Target, threonylcarbamoyl-AMP synthase from Coxiella burnetii: MDDYTQSINDAVKCLRQGGVIAYPTEAVYGLGCDPFNHDAVAQLLTIKKRSIKKGFILIASEWKQVEPLTEPIDPKALARVFDTWPGPFTWTFPASKEAPHWITGQHSTIAIRVTAHPLAKLLCQRFAGPLISSSANQEGEPPIRDVKILRLVFGNKIDKTLEGPLGPTHRPTPIRDAITGEILRL

Starting nanobody (VHH): QVQLQESGGGLVQAGGSLRLSCTYSGQTSSITMLGWFRQAPGKERETVATIYVSSGKTQYADAVKGRFTISRDNAKDTVYLEMNSLKPEDTAVYYCASVNFGTSPRGGYNWGQGTQVTVSS

Predicted starting complex, target first:
Amino acid sequence: MDDYTQSINDAVKCLRQGGVIAYPTEAVYGLGCDPFNHDAVAQLLTIKKRSIKKGFILIASEWKQVEPLTEPIDPKALARVFDTWPGPFTWTFPASKEAPHWITGQHSTIAIRVTAHPLAKLLCQRFAGPLISSSANQEGEPPIRDVKILRLVFGNKIDKTLEGPLGPTHRPTPIRDAITGEILRL
Amino acid sequence: QVQLQESGGGLVQAGGSLRLSCTYSGQTSSITMLGWFRQAPGKERETVATIYVSSGKTQYADAVKGRFTISRDNAKDTVYLEMNSLKPEDTAVYYCASVNFGTSPRGGYNWGQGTQVTVSS
Repeated sequence: MDDYTQSINDAVKCLRQGGVIAYPTEAVYGLGCDPFNHDAVAQLLTIKKRSIKKGFILIASEWKQVEPLTEPIDPKALARVFDTWPGPFTWTFPASKEAPHWITGQHSTIAIRVTAHPLAKLLCQRFAGPLISSSANQEGEPPIRDVKILRLVFGNKIDKTLEGPLGPTHRPTPIRDAITGEILRL
Repeated sequence: QVQLQESGGGLVQAGGSLRLSCTYSGQTSSITMLGWFRQAPGKERETVATIYVSSGKTQYADAVKGRFTISRDNAKDTVYLEMNSLKPEDTAVYYCASVNFGTSPRGGYNWGQGTQVTVSS
């Protein structure tokens, strides 16, 4: 029987203290932190050598964790999004005023995934909120799928690593516009 | 499944007011968004007003902004549409609808039978 209880508890404690964690996702290891902790997000941007202008994807265990960060869209469009969730699909929504600018970057939208990955879901549930989900790589480098390589590349820059199996996909999740359905990234 | 029942439609003079009610039942804990839609003769169904269940955020069609108000009573499992300053172009069948999270395969999109609103000039 696989028991991740202590590892999840340690990762959640780290998140609440403003730390950066690594954790498995659908395709690759992700780096994440509390999206509402500005200092944690700044640390993550530094680790990734990433421009604040690019924004971040948020993952959640359920819609209500992220709904306040969005403005309402047409009900038929929302139902189409919900047909893909929980699942390995990222959608952009009109951002509400509650969405921090370091999450939206230079966009007027917020990118969200309600994940089906068991460990990522459990993290969001125990943290009781959404998490940043960014591929575990420095800007321009390939995403990392192997925890041993992750530890070699990032060393002590990551405060806690949650080890576990990746999901079944091999590419980063596609990103689509929730209003139009347009594919923004394959 | 969510079952939705509209009431409160009828005939009203231009400039008048009307309140629509929609009672919902069944798998109500999965409801994420409630809304009012309308379909006038010869036209496609259009969104009138929506409300997020959790946050209470609302959105309105431009044609009804400032005149219509959507609201929800959690205790009664009821969503309302208060319609003021009614115009003949508001004449339509009004539908209540819900969007549910976690119902597959087709988005958990439910609506009722509709209620007729007729605004006389």

Numbering was sequential along each chain. All structures and binding changes described here were computed predictions, not experimental observations.

The site ran from a polar stretch around target Glu67, past Pro72, to a helix bearing Pro75, Leu78, Ala79 and Phe82. The binder's CDR2 covered the first part, with Tyr52 against target Trp63 and Pro72, Ser55 hydrogen-bonded to target Glu67, and Lys57 salt-bridged to target Glu98. In CDR3, Val99 lay on the helix, and Phe101 met target Trp63, Phe82 and Trp85. Each candidate was made from, and compared with, the best design so far, called the reference.

Incorporating Y52T, T103G and G107E was predicted to reduce affinity sharply. The candidate could not be placed reliably on the target. Of the replaced residues, only Tyr52 had made steady contact, so losing its ring and its hydrogen bond to target Thr70 was the likeliest cause, though not an isolated one.

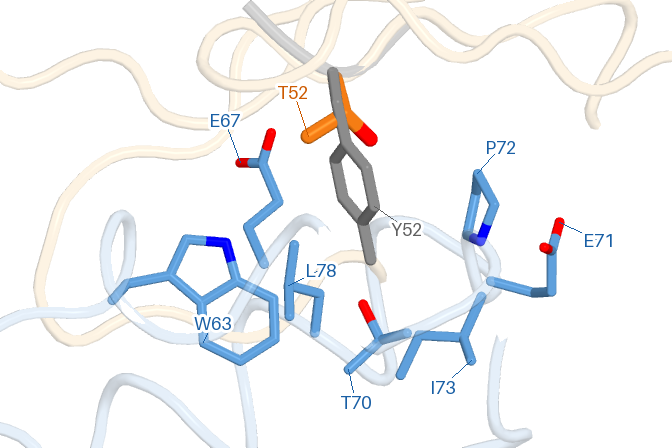
Y52T laid onto the reference pose near target Trp63, Thr70 and Pro72, with the old side chain gray, the new one orange and target residues blue. Each close-up shows one of several predicted models, with close polar atoms joined by dashes; the text counts only contacts that most of the models share.

The modelled affinity conferred by T32N, Y52R and K57F trailed far behind that of the reference. No dependable pose emerged. The mutations removed the binder's Tyr52 ring and Lys57 charge and put an amide beside target Trp63 and Phe82, any of which could have hurt.

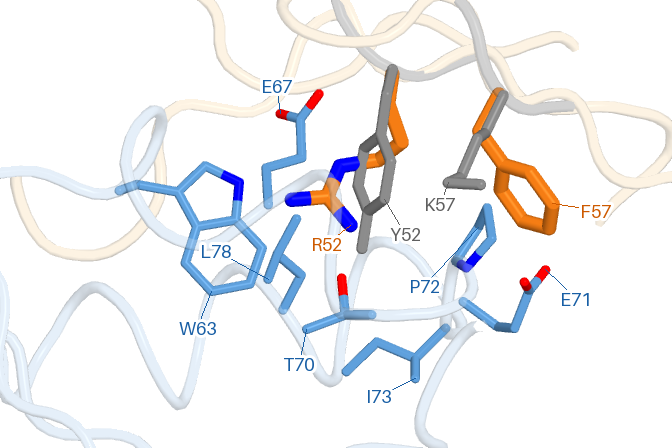
Y52R and K57F laid onto the reference pose near target Trp63, Glu67 and Pro72.

Grafting T32S, N100S and G108P onto the reference improved its predicted grip, and all three were carried forward. Binder Gly108 had lacked a steady partner, whereas Pro108 lay against target Ala79, Phe82 and Asp83, plausibly adding buried surface and stiffening CDR3. Binder Ser32 kept target Phe82 but lost Trp63, and position 100 stayed peripheral. The individual contributions were not separated.

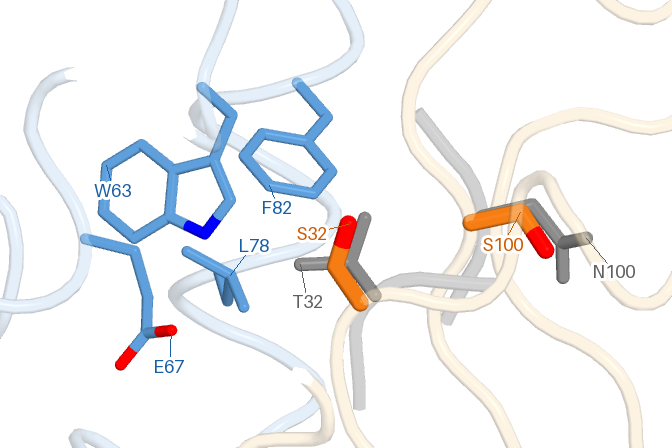
T32S and N100S with target Trp63 and Phe82.

Computed binding after M33A and S54L was better than that of the reference, which this candidate replaced. Binder Ser54 had only grazed target Glu67, but Leu54 rested on target Lys64, Glu67 and Pro68, with a backbone hydrogen bond to Glu67. In CDR1, Ala33 gave up methionine's packing on target Pro72, Pro75 and Leu78. Binder Gln59 gained a hydrogen bond to the target Pro72 backbone, while binder Tyr52 lost those to target Thr70 and Glu71. The gains apparently outweighed the losses.

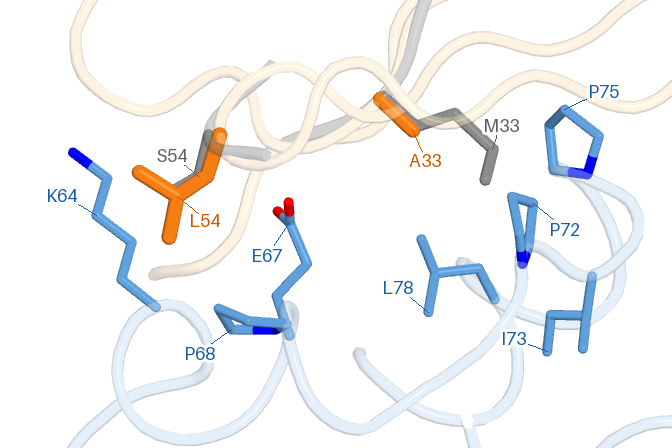
S54L and M33A with target Lys64, Glu67, Pro68 and Leu78.

Versus the reference, Y109I was predicted to bind better, and it was retained. In CDR3, Ile109 kept tyrosine's contacts with target Lys76 and Ala79 but not Pro75. Binder framework residues Phe37 and Trp111 now reached target Lys76, suggesting that the smaller side chain let the framework settle against the helix.

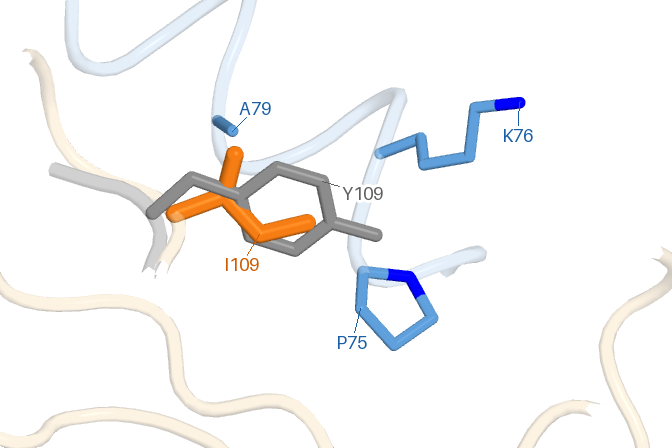
Y109I with target Pro75, Lys76 and Ala79.

Incorporating L54F and F101Y left predicted affinity about the same, and the reference stood. Binder Tyr101 occupied the same aromatic patch as phenylalanine, with no hydrogen bond to the target from its hydroxyl. Binder Phe54 kept target Lys64 and traded packing on Pro68 for Trp63 and Glu67.

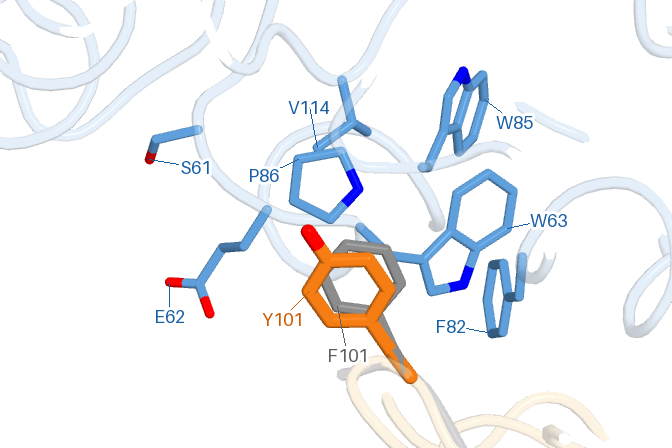
F101Y with target Trp63, Phe82, Trp85 and Val114.

The computed affinity conferred by Y52F trailed that of the reference. Binder Tyr52 had packed against target Trp63, Glu67, Glu71 and Pro72, and by this stage hydrogen-bonded to the Ile73 backbone. Phenylalanine retained only Pro72. Because only the hydroxyl was removed, that group probably helped seat the ring along the target loop.

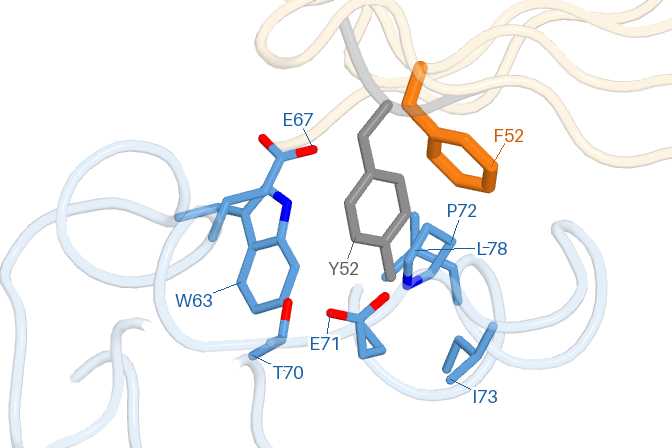
Y52F with target Trp63, Pro72 and Ile73.

Grafting G35A, Y52L and S55D onto the reference greatly loosened its modelled grip. The pose became uncertain. Leucine lacked the ring and hydroxyl of binder Tyr52, and Asp55 would have brought a negative charge near target Glu67. Binder Ala35 might also have crowded target Pro75.

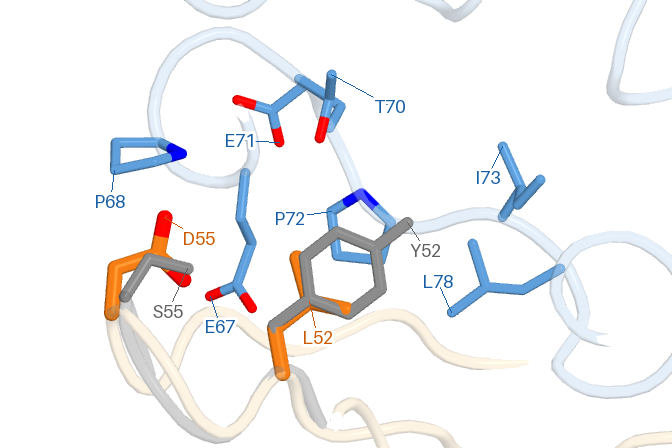
Y52L and S55D laid onto the reference pose near target Glu67, Pro72 and Ile73.

Predicted binding after S55N, T58H and G107S was far worse than that of the reference. Binder Asn55 lost serine's side-chain and backbone hydrogen bonds to target Glu67, and binder Gln59 lost its bond to target Pro72. Binder positions 58 and 107 gave up only marginal contacts, so a poor fit of the longer amide at 55 was a plausible, unproven cause.

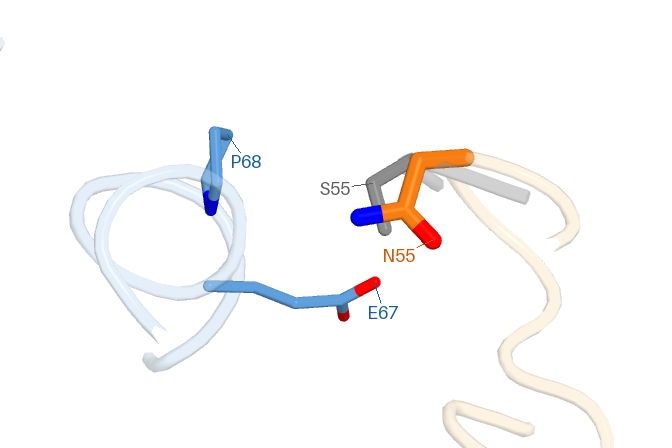
S55N with target Glu67 and Pro68.

Versus the reference, the reversion S100N was predicted to bind about equally well, and it was not adopted. Either residue merely brushed target Phe82, which suggested that N100S had contributed little to the earlier gain.

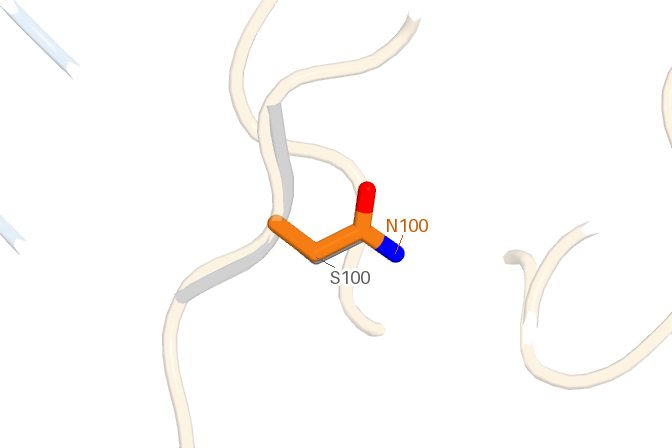
S100N, with no target residue near enough to be drawn.

Incorporating S32A did not appreciably alter computed affinity, so Ser32 stayed. Alanine met target Phe82 as serine had, implying that the hydroxyl was dispensable. Binder Tyr52 lost its hydrogen bond to target Ile73, perhaps offset by a new one from binder Lys57 to the target Pro68 backbone.

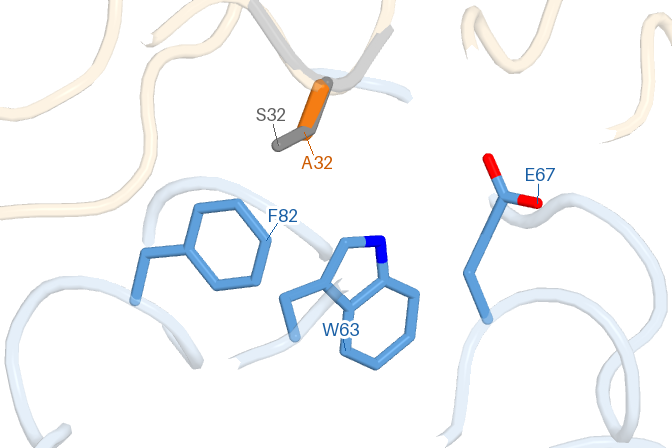
S32A with target Trp63, Glu67 and Phe82.

The predicted affinity conferred by P108N roughly equalled that of the reference, which was kept. Binder Asn108 still lay on target Ala79 and Phe82, and it replaced packing on Asp83 with a hydrogen bond. Proline's rigidity therefore seemed unnecessary here.

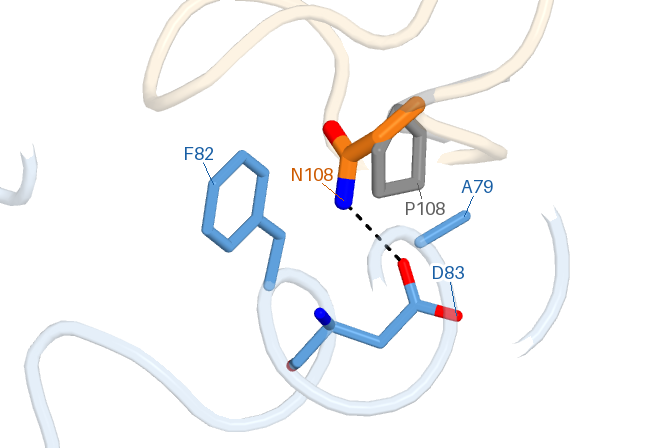
P108N with target Ala79, Phe82 and Asp83.

Grafting Y52E and L54R onto the reference severely weakened its predicted grip. No trustworthy pose was obtained. In the reference arrangement, binder Glu52 would have faced target Glu67 and Glu71, and binder Arg54 would have neighboured target Lys64, so charge repulsion may have compounded the lost packing.

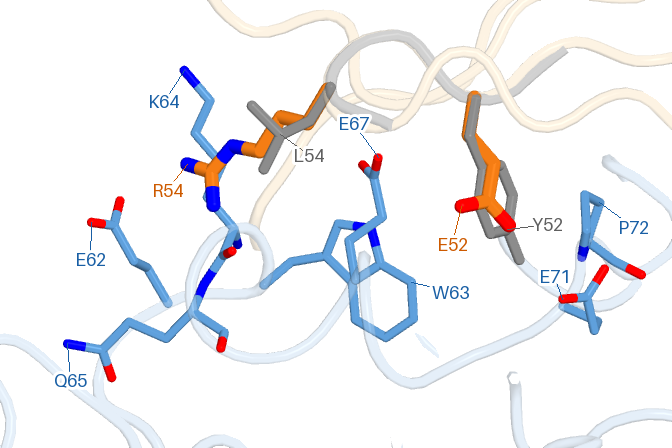
Y52E and L54R laid onto the reference pose near target Lys64, Glu67 and Glu71.

Modelled binding after I109L was on par with that of the reference, and Ile109 remained. Leucine only skimmed target Pro75, Lys76 and Ala79, while binder Leu54 gained contact with target Glu67. Tight packing at binder position 109 may thus have mattered less than avoiding tyrosine's bulk.

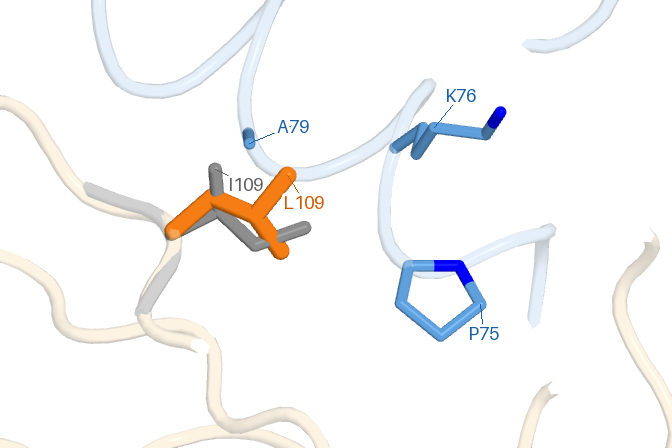
I109L with target Pro75, Lys76 and Ala79.

Versus the reference, the candidate with V53A and V99S was predicted to bind far worse. It could not be positioned with confidence. Binder Val53 had scarcely reached the target, whereas Val99 had covered target Pro75, Leu78, Ala79 and Phe82. A small polar residue on that hydrophobic face was the more likely cause.

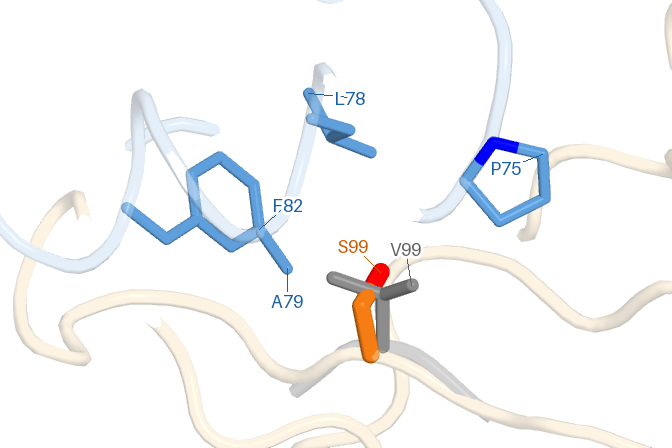
V99S laid onto the reference pose near target Pro75, Leu78, Ala79 and Phe82.

Incorporating T50L, V53R and F101V was predicted to reduce affinity. Binder Val101 kept target Trp63, Phe82 and Trp85 but no longer reached Glu62, Pro86 or Val114, while binder positions 50 and 53 kept their partners. Elsewhere in the binder, Tyr52 switched hydrogen bonds, and Val99 and Ile109 lost some helix contact. An underfilled aromatic patch was a reasonable inference, although F101V was not tested alone.

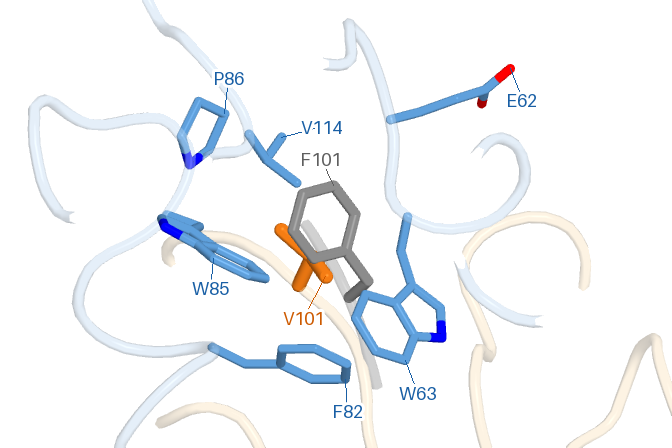
F101V with target Trp63, Phe82, Pro86 and Val114.

The computed affinity conferred by L54M and P108V about matched that of the reference, and neither was kept. Binder Met54 held target Lys64 and exchanged packing on Pro68 for Glu67. Binder Val108 made no steady contact, but nearby Arg106 met target Asp83 and hydrogen-bonded to the target Pro86 backbone, possibly compensating.

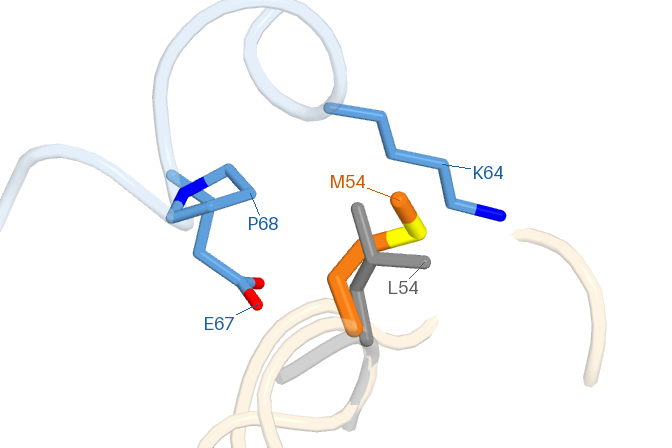
L54M with target Lys64, Glu67 and Pro68.

The best design carried T32S, M33A, S54L, N100S, G108P and Y109I. It had a confidently modelled interface and was predicted to bind far better than the starting nanobody.

Final sequence: QVQLQESGGGLVQAGGSLRLSCTYSGQTSSISALGWFRQAPGKERETVATIYVLSGKTQYADAVKGRFTISRDNAKDTVYLEMNSLKPEDTAVYYCASVSFGTSPRGPINWGQGTQVTVSS

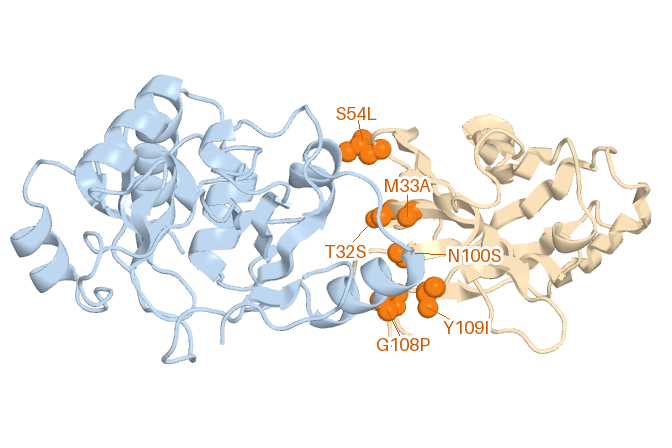
The final complex, with the target pale blue, the binder pale orange and side chains that differ from the start as orange spheres.

Overall, the predictions favored a binder that paired hydrogen bonding in CDR2 with hydrophobic packing in CDR3. In CDR2, this meant tyrosine at 52, with both ring and hydroxyl, serine at 55 to engage target Glu67, and a sizeable nonpolar residue such as leucine at 54 against target Lys64. In CDR3, it meant valine at 99 on the helix, an aromatic ring at 101 among target Trp63, Phe82 and Trp85, and isoleucine or leucine at 109 beside target Lys76. Binder positions 32, 100 and 108 tolerated some variation. The predictions disfavored replacing Tyr52 and, on the weaker evidence of combined mutations, enlarging Ser55, making position 99 polar, shrinking Phe101, or placing like charges opposite target Lys64 and Glu67.